Engineer: The target is an antibiotic biosynthesis monooxygenase from a Sphingobacteriaceae bacterium, possibly one domain of it. The binder is a nanobody, numbered here sequentially along its chain.
Target sequence: MLNVIAKVTAKTDQIEAVKAGLLTVIEPTRREEGCISYELHQDIKDKNIFFFYENWDSLHHLEEHRLKPHMVELGHQIKDLLEHHMEVNLMDKL
Starting binder: QVQLQESGGGLVQAGGSLRLSCAASGTIFRLRAGGWYRQAPGKEREFVATILSDGSTKYADSVKGRFTISRDNAKNTVYLQMNSLKPEDTAVYYCAVFALLLTPSGTYQYYWGQGTQVTVSS

Backbone model:
Amino acid sequence: MLNVIAKVTAKTDQIEAVKAGLLTVIEPTRREEGCISYELHQDIKDKNIFFFYENWDSLHHLEEHRLKPHMVELGHQIKDLLEHHMEVNLMDKL
Amino acid sequence: QVQLQESGGGLVQAGGSLRLSCAASGTIFRLRAGGWYRQAPGKEREFVATILSDGSTKYADSVKGRFTISRDNAKNTVYLQMNSLKPEDTAVYYCAVFALLLTPSGTYQYYWGQGTQVTVSS
Repeated sequence: MLNVIAKVTAKTDQIEAVKAGLLTVIEPTRREEGCISYELHQDIKDKNIFFFYENWDSLHHLEEHRLKPHMVELGHQIKDLLEHHMEVNLMDKL
Repeated sequence: QVQLQESGGGLVQAGGSLRLSCAASGTIFRLRAGGWYRQAPGKEREFVATILSDGSTKYADSVKGRFTISRDNAKNTVYLQMNSLKPEDTAVYYCAVFALLLTPSGTYQYYWGQGTQVTVSS
């Protein structure tokens, strides 16, 4: 089981556009093979910051996920709306 | 900071070949996975090929047997060899990569290229 946090930092004038885009990939991602859980959260203090909390069966499934059409299309929709690239951390539960 | 640069596109006659390169520059420690996608004028972006960290590959049915995806991890580069090109292969080709960075945090990052035009004349 692979634990993942992906942090998305929107430009402050693009928060709603980024949020709308991120919401579109939740259900398609949950239907992917190897997706155990996939949740989107918004930071309480800094509203331009979003986190995906993800669990996958393996790194192979995460790599497939990142290259799925819905994720690729999301990337194109939001690439110019972020302060910087999405940051992805792969983790072990202690 | 990481940048992707696609290259190798251009104008070619039907039946010809091109090799696209997607080079990642900057603070990359390891390239994990890569893919190629294309978008023709007035059409949706479509999947072309992917290569994963274990070396497994997938291809769109329309390019199987003609296109080959590969990578060179020493150069942080993903390639698409396109043979037997057809006019219907005309599109802007985009690469995407998933990479581990050389940073104190050791984060994984997803990157898109800017695209390279491929035009196949009949």
How does the starting design sit?

Analyst: Everything here, complexes and binding effects alike, is computed; nothing comes from a measurement. In the model, the binder lies across target helix residues from Leu59 to His76 and reaches a strand around Val88. Binder CDR1 and CDR2 gather near target Glu63: Arg32 forms a salt bridge with it, Ser53 hydrogen-bonds to it through both backbone and side chain, and Leu52 packs on His60, Glu63 and Glu64. Asp54 hydrogen-bonds to His60, and Lys58 pairs with Glu64. In CDR3, Phe98 packs on Leu62, Glu63 and Arg66, Tyr110 packs on Arg66, and Tyr108 pairs backbone to backbone with Val88. Framework residues Tyr37, Arg45 and Trp112 cover the target from Leu67 to His76. This is the first baseline.

Engineer: The first step is p.Ser56Leu, in CDR2. Ser56 only grazes target His60. Does the variant bind better or worse than the baseline?

Analyst: Worse; predicted binding drops, and the baseline stays. The model can't place the leucine variant reliably, so its new contacts can't be read. One possible reason is that a larger, greasy side chain suits this polar edge, near His60, less well than a small serine.

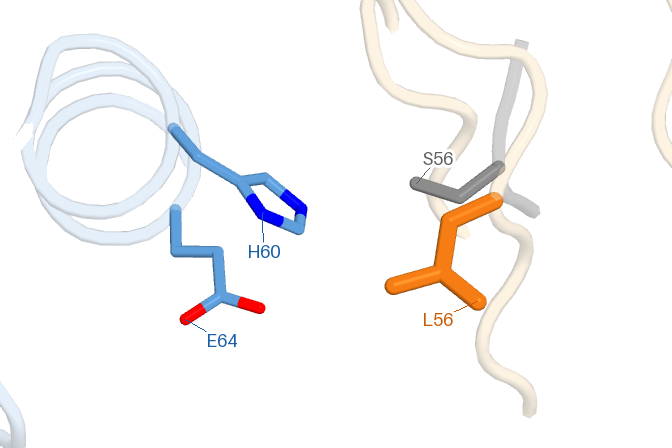
Close-up of p.Ser56Leu with target residues His60 and Glu64; the old side chain is gray, the new one orange and the target's residues blue. Only one of the repeated predictions is pictured each time, with dashes for its possible hydrogen bonds; the discussion ignores those that don't recur across predictions.

Engineer: Next is p.Tyr110Asn, in CDR3, where the tyrosine packs on target Arg66. How would the affinity compare with the baseline?

Analyst: Much higher affinity is predicted, so Asn110 is carried forward in a new baseline. The asparagine side chain hydrogen-bonds to both the backbone and the side chain of Arg66, and still packs on it. Elsewhere, binder Ala33 now also packs on Leu67, and Gln109 packs on His85. A compact polar side chain probably serves Arg66 better than a bulky ring does.

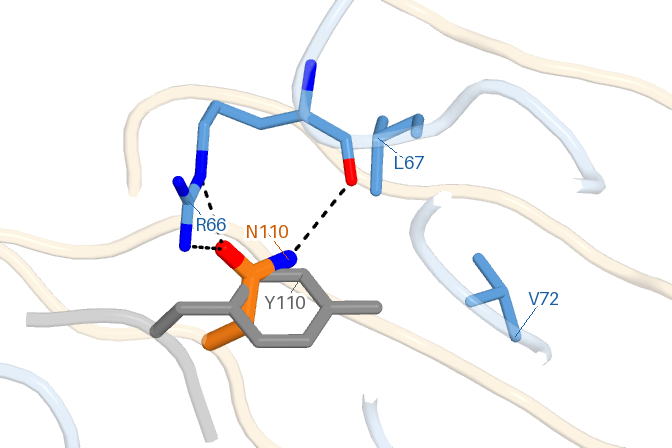
Close-up of p.Tyr110Asn with target residues Arg66, Leu67 and Val72.

Engineer: Four edits come together: p.Arg32Tyr/p.Ser56Gly/p.Phe98Tyr/p.Ser105Ala. Arg32 holds its salt bridge with Glu63, Ser56 grazes His60, Phe98 packs on Glu63 and Arg66, and Ser105 has no steady contact. Does the set improve affinity?

Analyst: No, predicted affinity drops sharply, and the baseline is unchanged. No trustworthy arrangement emerges for the variant, so the new contacts stay unknown. Losing the arginine's charge opposite Glu63 may contribute, but the four edits can't be separated here.

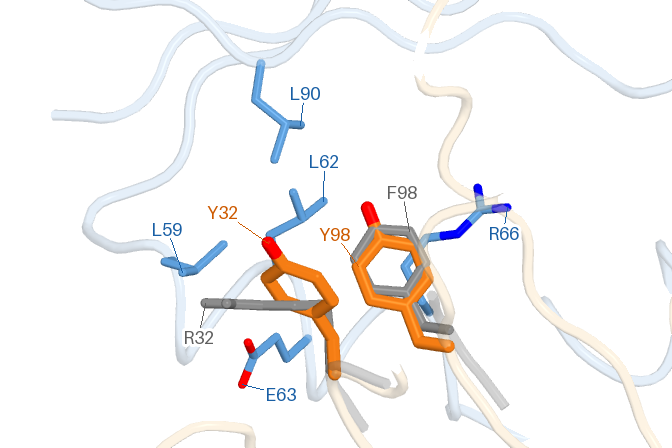
Close-up of p.Phe98Tyr and p.Arg32Tyr with target residues Leu59, Leu62, Glu63, Arg66 and Leu90.

Engineer: Another set: p.Arg32His/p.Ala33Asn/p.Ala96Asn/p.Phe98Glu. What do the old residues touch, and does the variant bind better or worse?

Analyst: Arg32 pairs with Glu63, Ala33 packs on Glu63 and Leu67, Ala96 packs on Val72, and Phe98 packs on Glu63 and Arg66. The prediction is worse, by a wide margin, so the baseline stays. The modelled interface is too uncertain to describe. Glu98 would bring negative charge near the target's own Glu63, which may hurt, though no single edit can be blamed.

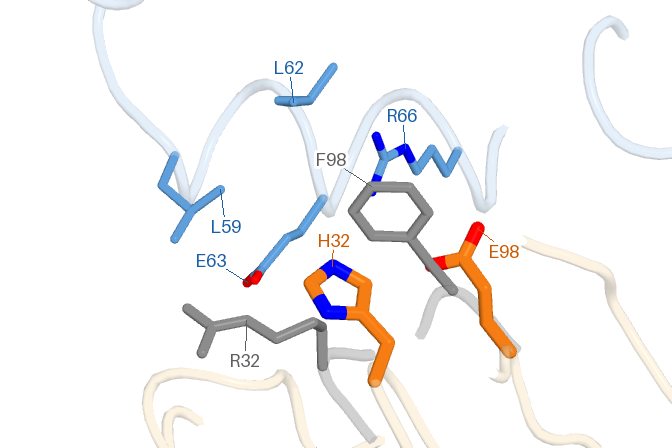
Close-up of p.Phe98Glu and p.Arg32His with target residues Leu59, Leu62, Glu63 and Arg66.

Engineer: Now one edit, p.Ser53Pro, in CDR2. Ser53 hydrogen-bonds to Glu63 with its backbone and with its side chain. How would the affinity compare?

Analyst: Far lower affinity than the baseline is predicted, and Ser53 is kept. The proline variant has no dependable placement on the target. Proline lacks serine's hydroxyl, so it can't replace the side-chain hydrogen bond to Glu63, which probably accounts for part of the loss.

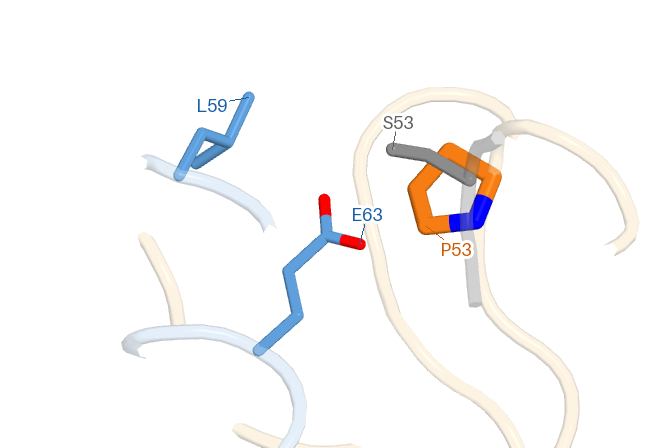
Close-up of p.Ser53Pro, laid onto the earlier design's placement, with target residues Leu59 and Glu63.

Engineer: Back to CDR3 with p.Asn110Glu. The asparagine hydrogen-bonds to the backbone and side chain of Arg66 and packs on it. Does glutamate improve affinity?

Analyst: No, predicted affinity falls a long way, so Asn110 remains in the baseline. Glu110 does form a salt bridge with Arg66, but the asparagine's hydrogen bond to the Arg66 backbone is gone. The charge pair apparently doesn't make up for what is lost; the contacts alone don't explain so large a fall.

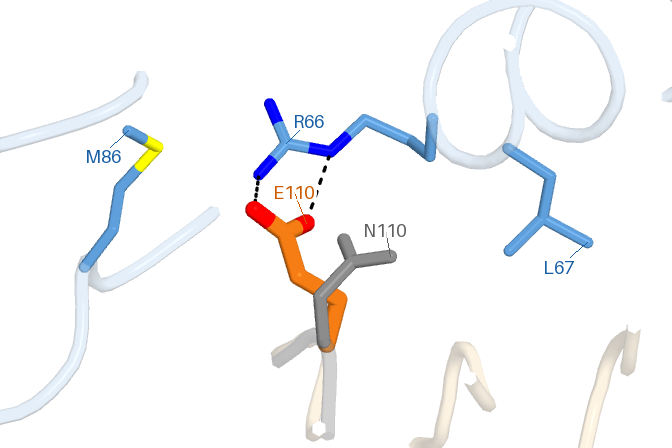
Close-up of p.Asn110Glu with target residues Arg66, Leu67 and Met86.

Engineer: The next step combines p.Arg32Ile/p.Gly34Ala/p.Ser56Thr/p.Asn110Phe. Arg32 pairs with Glu63, Gly34 brushes Leu67, Ser56 brushes His60, and Asn110 holds Arg66 as before. Better or worse than the baseline?

Analyst: Much worse, by prediction; the baseline stays. Ile32 packs on Glu63 without a charge pair, Ala34 still only brushes Leu67, and Thr56 has no steady contact. Phe110 makes just glancing contact with Arg66, Leu67, Val72 and His85, while binder Phe98 stops packing on Glu63. Two polar partnerships, at Glu63 and Arg66, give way to greasy side chains, a likely but unseparated cause.

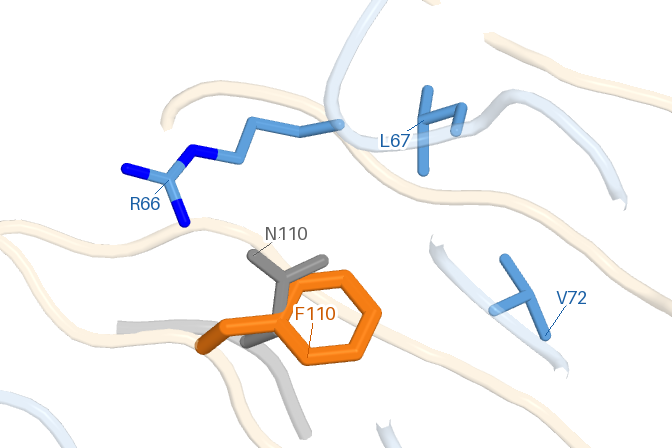
Close-up of p.Asn110Phe with target residues Arg66, Leu67 and Val72.

Engineer: Four more together: p.Ala33Ser/p.Thr50Ser/p.Leu52Gln/p.Asp54Met. In the baseline, Ala33 packs on Glu63 and Leu67, Thr50 on Leu67, and Leu52 on His60, Glu63 and Glu64, while Asp54 hydrogen-bonds to His60. How would the affinity compare?

Analyst: Much lower than the baseline, according to the prediction, so none of these is kept. Ser33 gains a side-chain hydrogen bond to the Glu63 backbone and packs on Leu67. Against that, Ser50 merely skims Leu67, Gln52 packs on His60 and Glu64 but not Glu63, and Met54 has no steady contact. Methionine can't replace aspartate's polar bond to His60, which may be part of the cost.

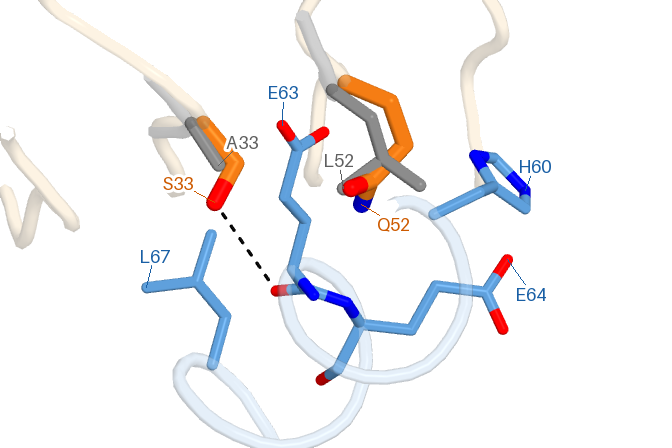
Close-up of p.Leu52Gln and p.Ala33Ser with target residues His60, Glu63, Glu64 and Leu67.

Engineer: A single edit follows, p.Tyr108Phe. Tyr108 pairs backbone to backbone with target Val88 and packs on Val88 and Leu90. Does removing the hydroxyl improve affinity?

Analyst: No, predicted affinity holds steady, and the baseline keeps its tyrosine. Phe108 makes the same backbone pairing and the same packing. The hydroxyl seems to matter little, since the aromatic ring and the backbone supply every contact seen here.

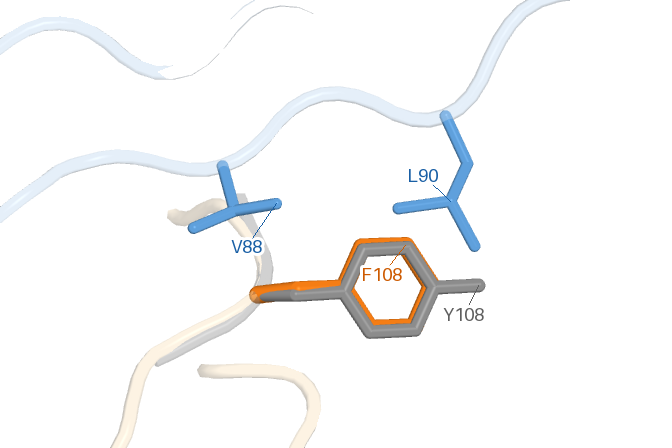
Close-up of p.Tyr108Phe with target residues Val88 and Leu90.

Engineer: In CDR2, p.Lys58Arg. The lysine forms a salt bridge with target Glu64 but also sits near the like-charged Lys68. Does arginine bind better or worse?

Analyst: Neither; predicted binding is about the same, and Lys58 stays in the baseline. Arg58 keeps the salt bridge with Glu64, and the close approach to Lys68 no longer appears. Either positive side chain seems able to answer Glu64.

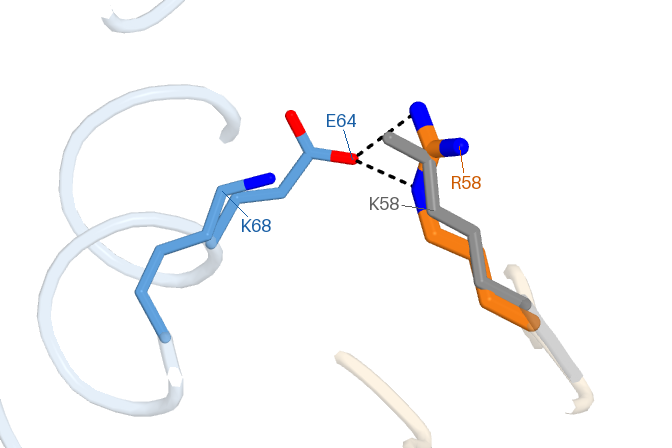
Close-up of p.Lys58Arg with target residues Glu64 and Lys68.

Engineer: Then p.Leu52Ile, also in CDR2. Leu52 packs on His60, Glu63 and Glu64. How would the affinity compare?

Analyst: Comparable affinity is predicted, roughly unchanged, so the baseline keeps leucine. Ile52 packs on the same three residues. Around it, Arg32 also packs on Glu63, Ser53 hydrogen-bonds to His60, and Asp54 packs on His60, yet these extras don't shift the prediction. Leucine and isoleucine are alike in size and greasiness, which fits the result.

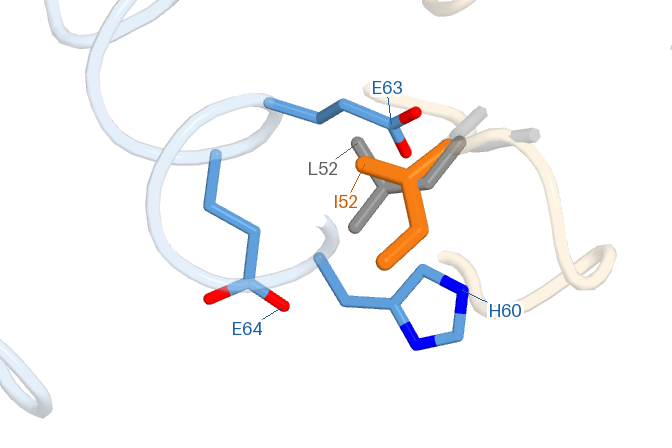
Close-up of p.Leu52Ile with target residues His60, Glu63 and Glu64.

Engineer: Position 33 again, this time alone: p.Ala33Met. Ala33 packs on Glu63 and Leu67. Does methionine improve affinity?

Analyst: No, a large drop in affinity is predicted, and Ala33 stays. The model gives no settled arrangement from which to read the methionine's contacts. The simplest inference is size: alanine already lies against the target, and a much longer side chain may not fit.

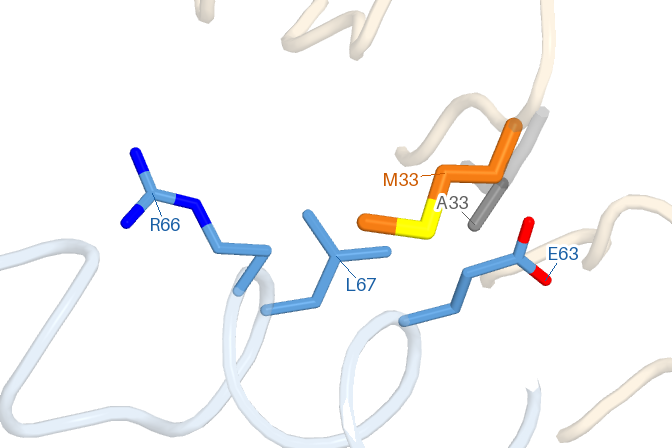
Close-up of p.Ala33Met with target residues Glu63, Arg66 and Leu67.

Engineer: Now p.Leu101Arg, in CDR3. Leu101 has no steady contact with the target. Better or worse than the baseline?

Analyst: Better; predicted binding improves, and Arg101 joins Asn110 in the new baseline. The arginine has no steady target contact either, so the contacts don't explain the gain.

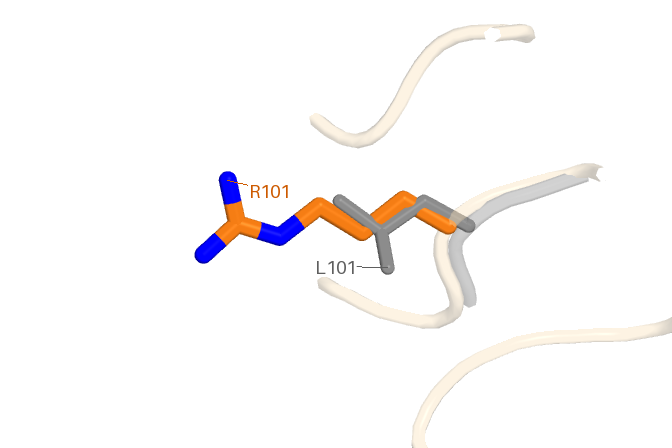
Close-up of p.Leu101Arg, with no target residue close enough to be drawn.

Engineer: With Arg101 in place, p.Tyr108Phe is tried again. Tyr108 still pairs with the Val88 backbone and packs on Val88 and Leu90. How would the affinity compare this time?

Analyst: About equal to the baseline, by prediction, so Tyr108 stays for now. Phe108 again reproduces all of the tyrosine's contacts. As before, the ring appears to matter here and the hydroxyl doesn't.

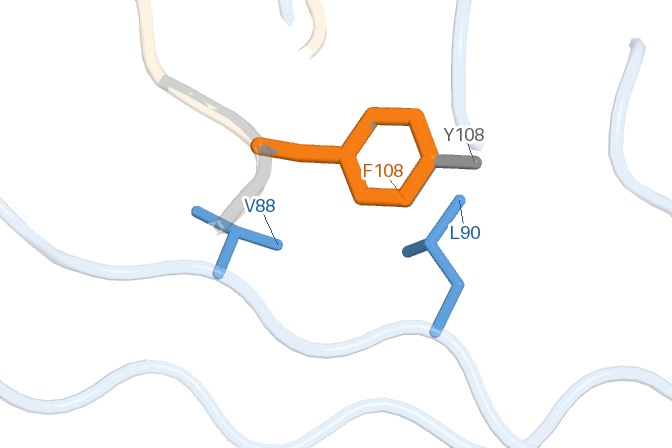
Close-up of p.Tyr108Phe with target residues Val88 and Leu90.

Engineer: Next, p.Arg32Tyr on its own. Arg32 forms the salt bridge with Glu63. Does tyrosine improve affinity?

Analyst: No, predicted affinity drops, though not drastically, and the baseline keeps Arg32. Tyr32 packs on Leu59 and Glu63 but has no charge to set against the glutamate. Losing that charge pair is the likely cost.

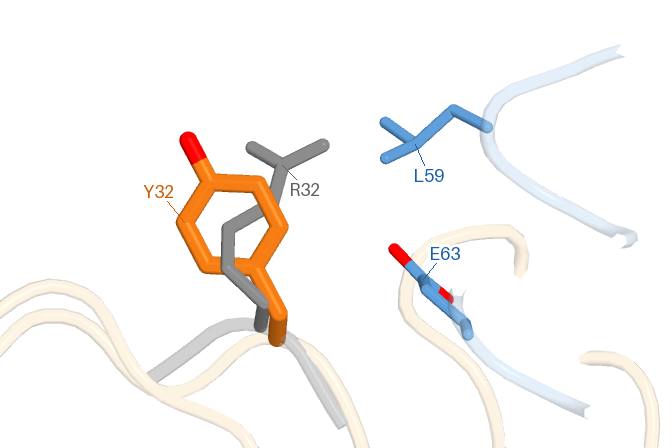
Close-up of p.Arg32Tyr with target residues Leu59 and Glu63.

Engineer: The same edit now comes with three others: p.Arg32Tyr/p.Thr103Gly/p.Tyr108Phe/p.Gln109Thr. Arg32 pairs with Glu63, Thr103 has no steady contact, Tyr108 engages Val88 and Leu90, and Gln109 packs on His85. Better or worse?

Analyst: Better; a gain in binding is predicted, and all four edits enter the new baseline beside Asn110 and Arg101. Tyr32 only skims Glu63, Gly103 touches nothing steadily, and Phe108 keeps the old contacts of Tyr108. Thr109 packs on His85 and adds a side-chain hydrogen bond to the Met86 backbone. Arg101 now hydrogen-bonds to His85 and packs on it. These new polar contacts may outweigh the lost charge pair, but the gain belongs to the set: p.Arg32Tyr alone is predicted to cost affinity, p.Tyr108Phe alone to change little, and the other two aren't tested singly.

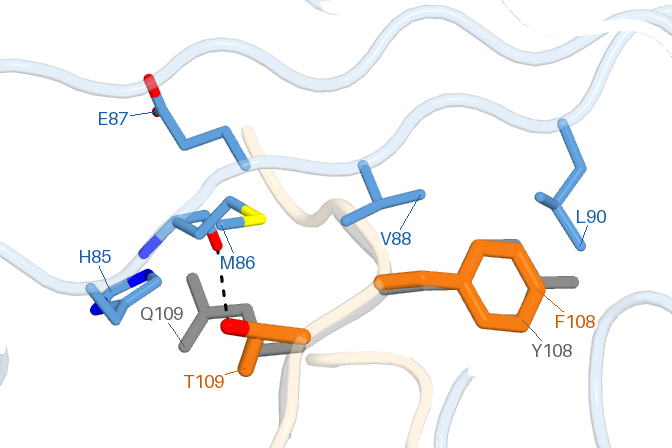
Close-up of p.Tyr108Phe and p.Gln109Thr with target residues His85, Met86, Glu87, Val88 and Leu90.

Engineer: From there, p.Tyr32Leu/p.Ala33Pro/p.Arg101Leu/p.Thr109Ala. Tyr32 skims Glu63, Ala33 packs on it, Arg101 hydrogen-bonds to His85 and packs there, and Thr109 packs on His85 and bonds to the Met86 backbone. How would the affinity compare?

Analyst: Far lower than the baseline, as predicted, and all four edits are dropped. The variant's position on the target is too unsure to list contacts. Leucine and alanine can't supply the side-chain hydrogen bonds of Arg101 and Thr109, a plausible contribution, but proline at 33 could matter as much.

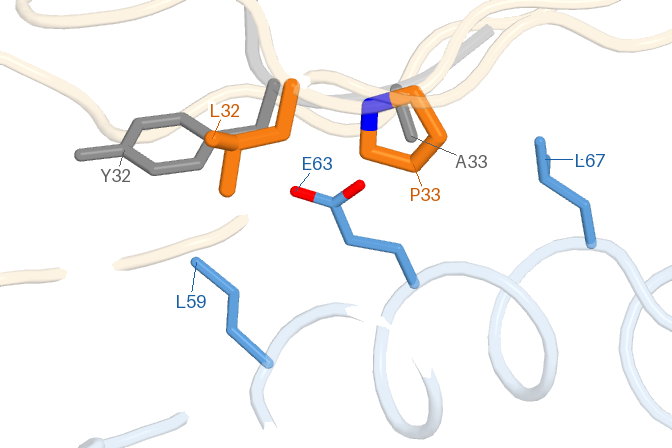
Close-up of p.Ala33Pro and p.Tyr32Leu with target residues Leu59, Glu63 and Leu67.

Engineer: One edit in CDR2: p.Asp54Tyr. Asp54 hydrogen-bonds to target His60. Does tyrosine improve affinity?

Analyst: No, affinity is predicted to drop, and Asp54 stays. Tyr54 packs on His60 but doesn't make the hydrogen bond. A small, acidic side chain seems to suit this histidine better than a large ring.

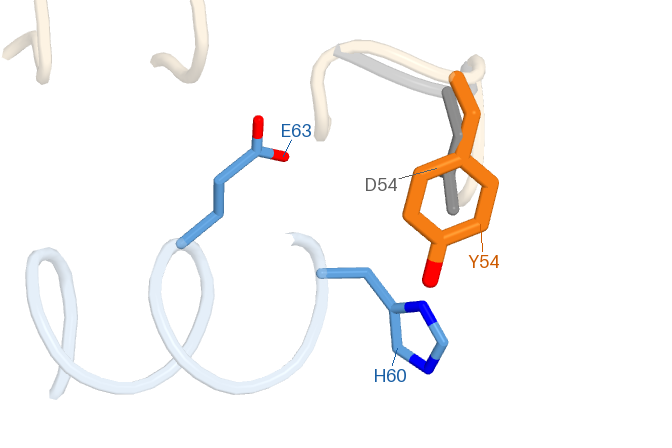
Close-up of p.Asp54Tyr with target residues His60 and Glu63.

Engineer: And p.Ala33Ile, where Ala33 packs on Glu63. Better or worse than the baseline?

Analyst: Much worse, in the prediction, so Ala33 stays. Ile33 packs on Glu63 and Leu67, but the whole binder shifts. Leu31 gains packing on Leu59, Phe98 gains packing on Leu67, and Gly106 pairs backbone to backbone with Val88. In exchange, Tyr37 loses its hydrogen bond to the Leu67 backbone and its packing on Val72, and Arg45 loses its hydrogen bond to His76. The bulkier side chain probably pushes the framework off its contacts.

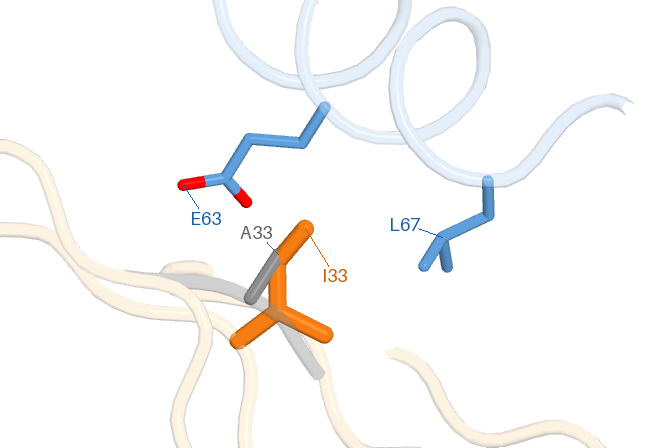
Close-up of p.Ala33Ile with target residues Glu63 and Leu67.

Engineer: Which design stands as the overall best?

Analyst: The baseline carrying p.Arg32Tyr/p.Leu101Arg/p.Thr103Gly/p.Tyr108Phe/p.Gln109Thr/p.Tyr110Asn. Its predicted binding is far better than the starting design's, and its modelled interface is confident. Whether it really binds is unknown.
Final binder: QVQLQESGGGLVQAGGSLRLSCAASGTIFRLYAGGWYRQAPGKEREFVATILSDGSTKYADSVKGRFTISRDNAKNTVYLQMNSLKPEDTAVYYCAVFALRLGPSGTFTNYWGQGTQVTVSS

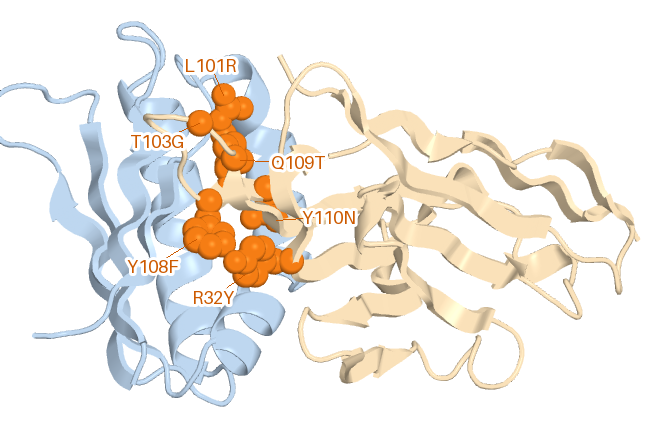
The whole final complex, with the target pale blue, the binder pale orange, and the side chains that differ from the start as orange spheres.

Engineer: What does this target want from a binder?

Analyst: The predictions favor a small, polar, uncharged side chain at 110, where asparagine holds Arg66 by backbone and side chain. Tyrosine does less there, glutamate fails despite its salt bridge, and phenylalanine fails within a set.

At 33 they favor alanine. Methionine and isoleucine each cost a great deal alone, and the sets containing serine, asparagine or proline also fall, though those don't isolate the position. Ser53 is worth keeping for its paired bonds to Glu63, and proline should be avoided. Asp54 suits His60: tyrosine is worse alone, and methionine falls in a set. Position 52 wants a greasy, branched side chain, leucine or isoleucine, while glutamine is seen only in a losing set. Position 58 wants a positive charge for Glu64. Leucine at 56 is best avoided.

At 108, an aromatic ring is enough, with or without the hydroxyl. Arginine at 101 is favored, at first for no visible reason and later with contacts to His85; threonine at 109 looks useful beside it, but is only tested in company. Position 32 depends on context: arginine beats tyrosine when that is the only change, yet tyrosine sits in the best design. Phenylalanine at 98 looks worth keeping, though its replacements are tried only in sets. Tyr37, Arg45 and Trp112 are never changed, but the isoleucine result suggests protecting the framework's contacts from anything that tilts the binder.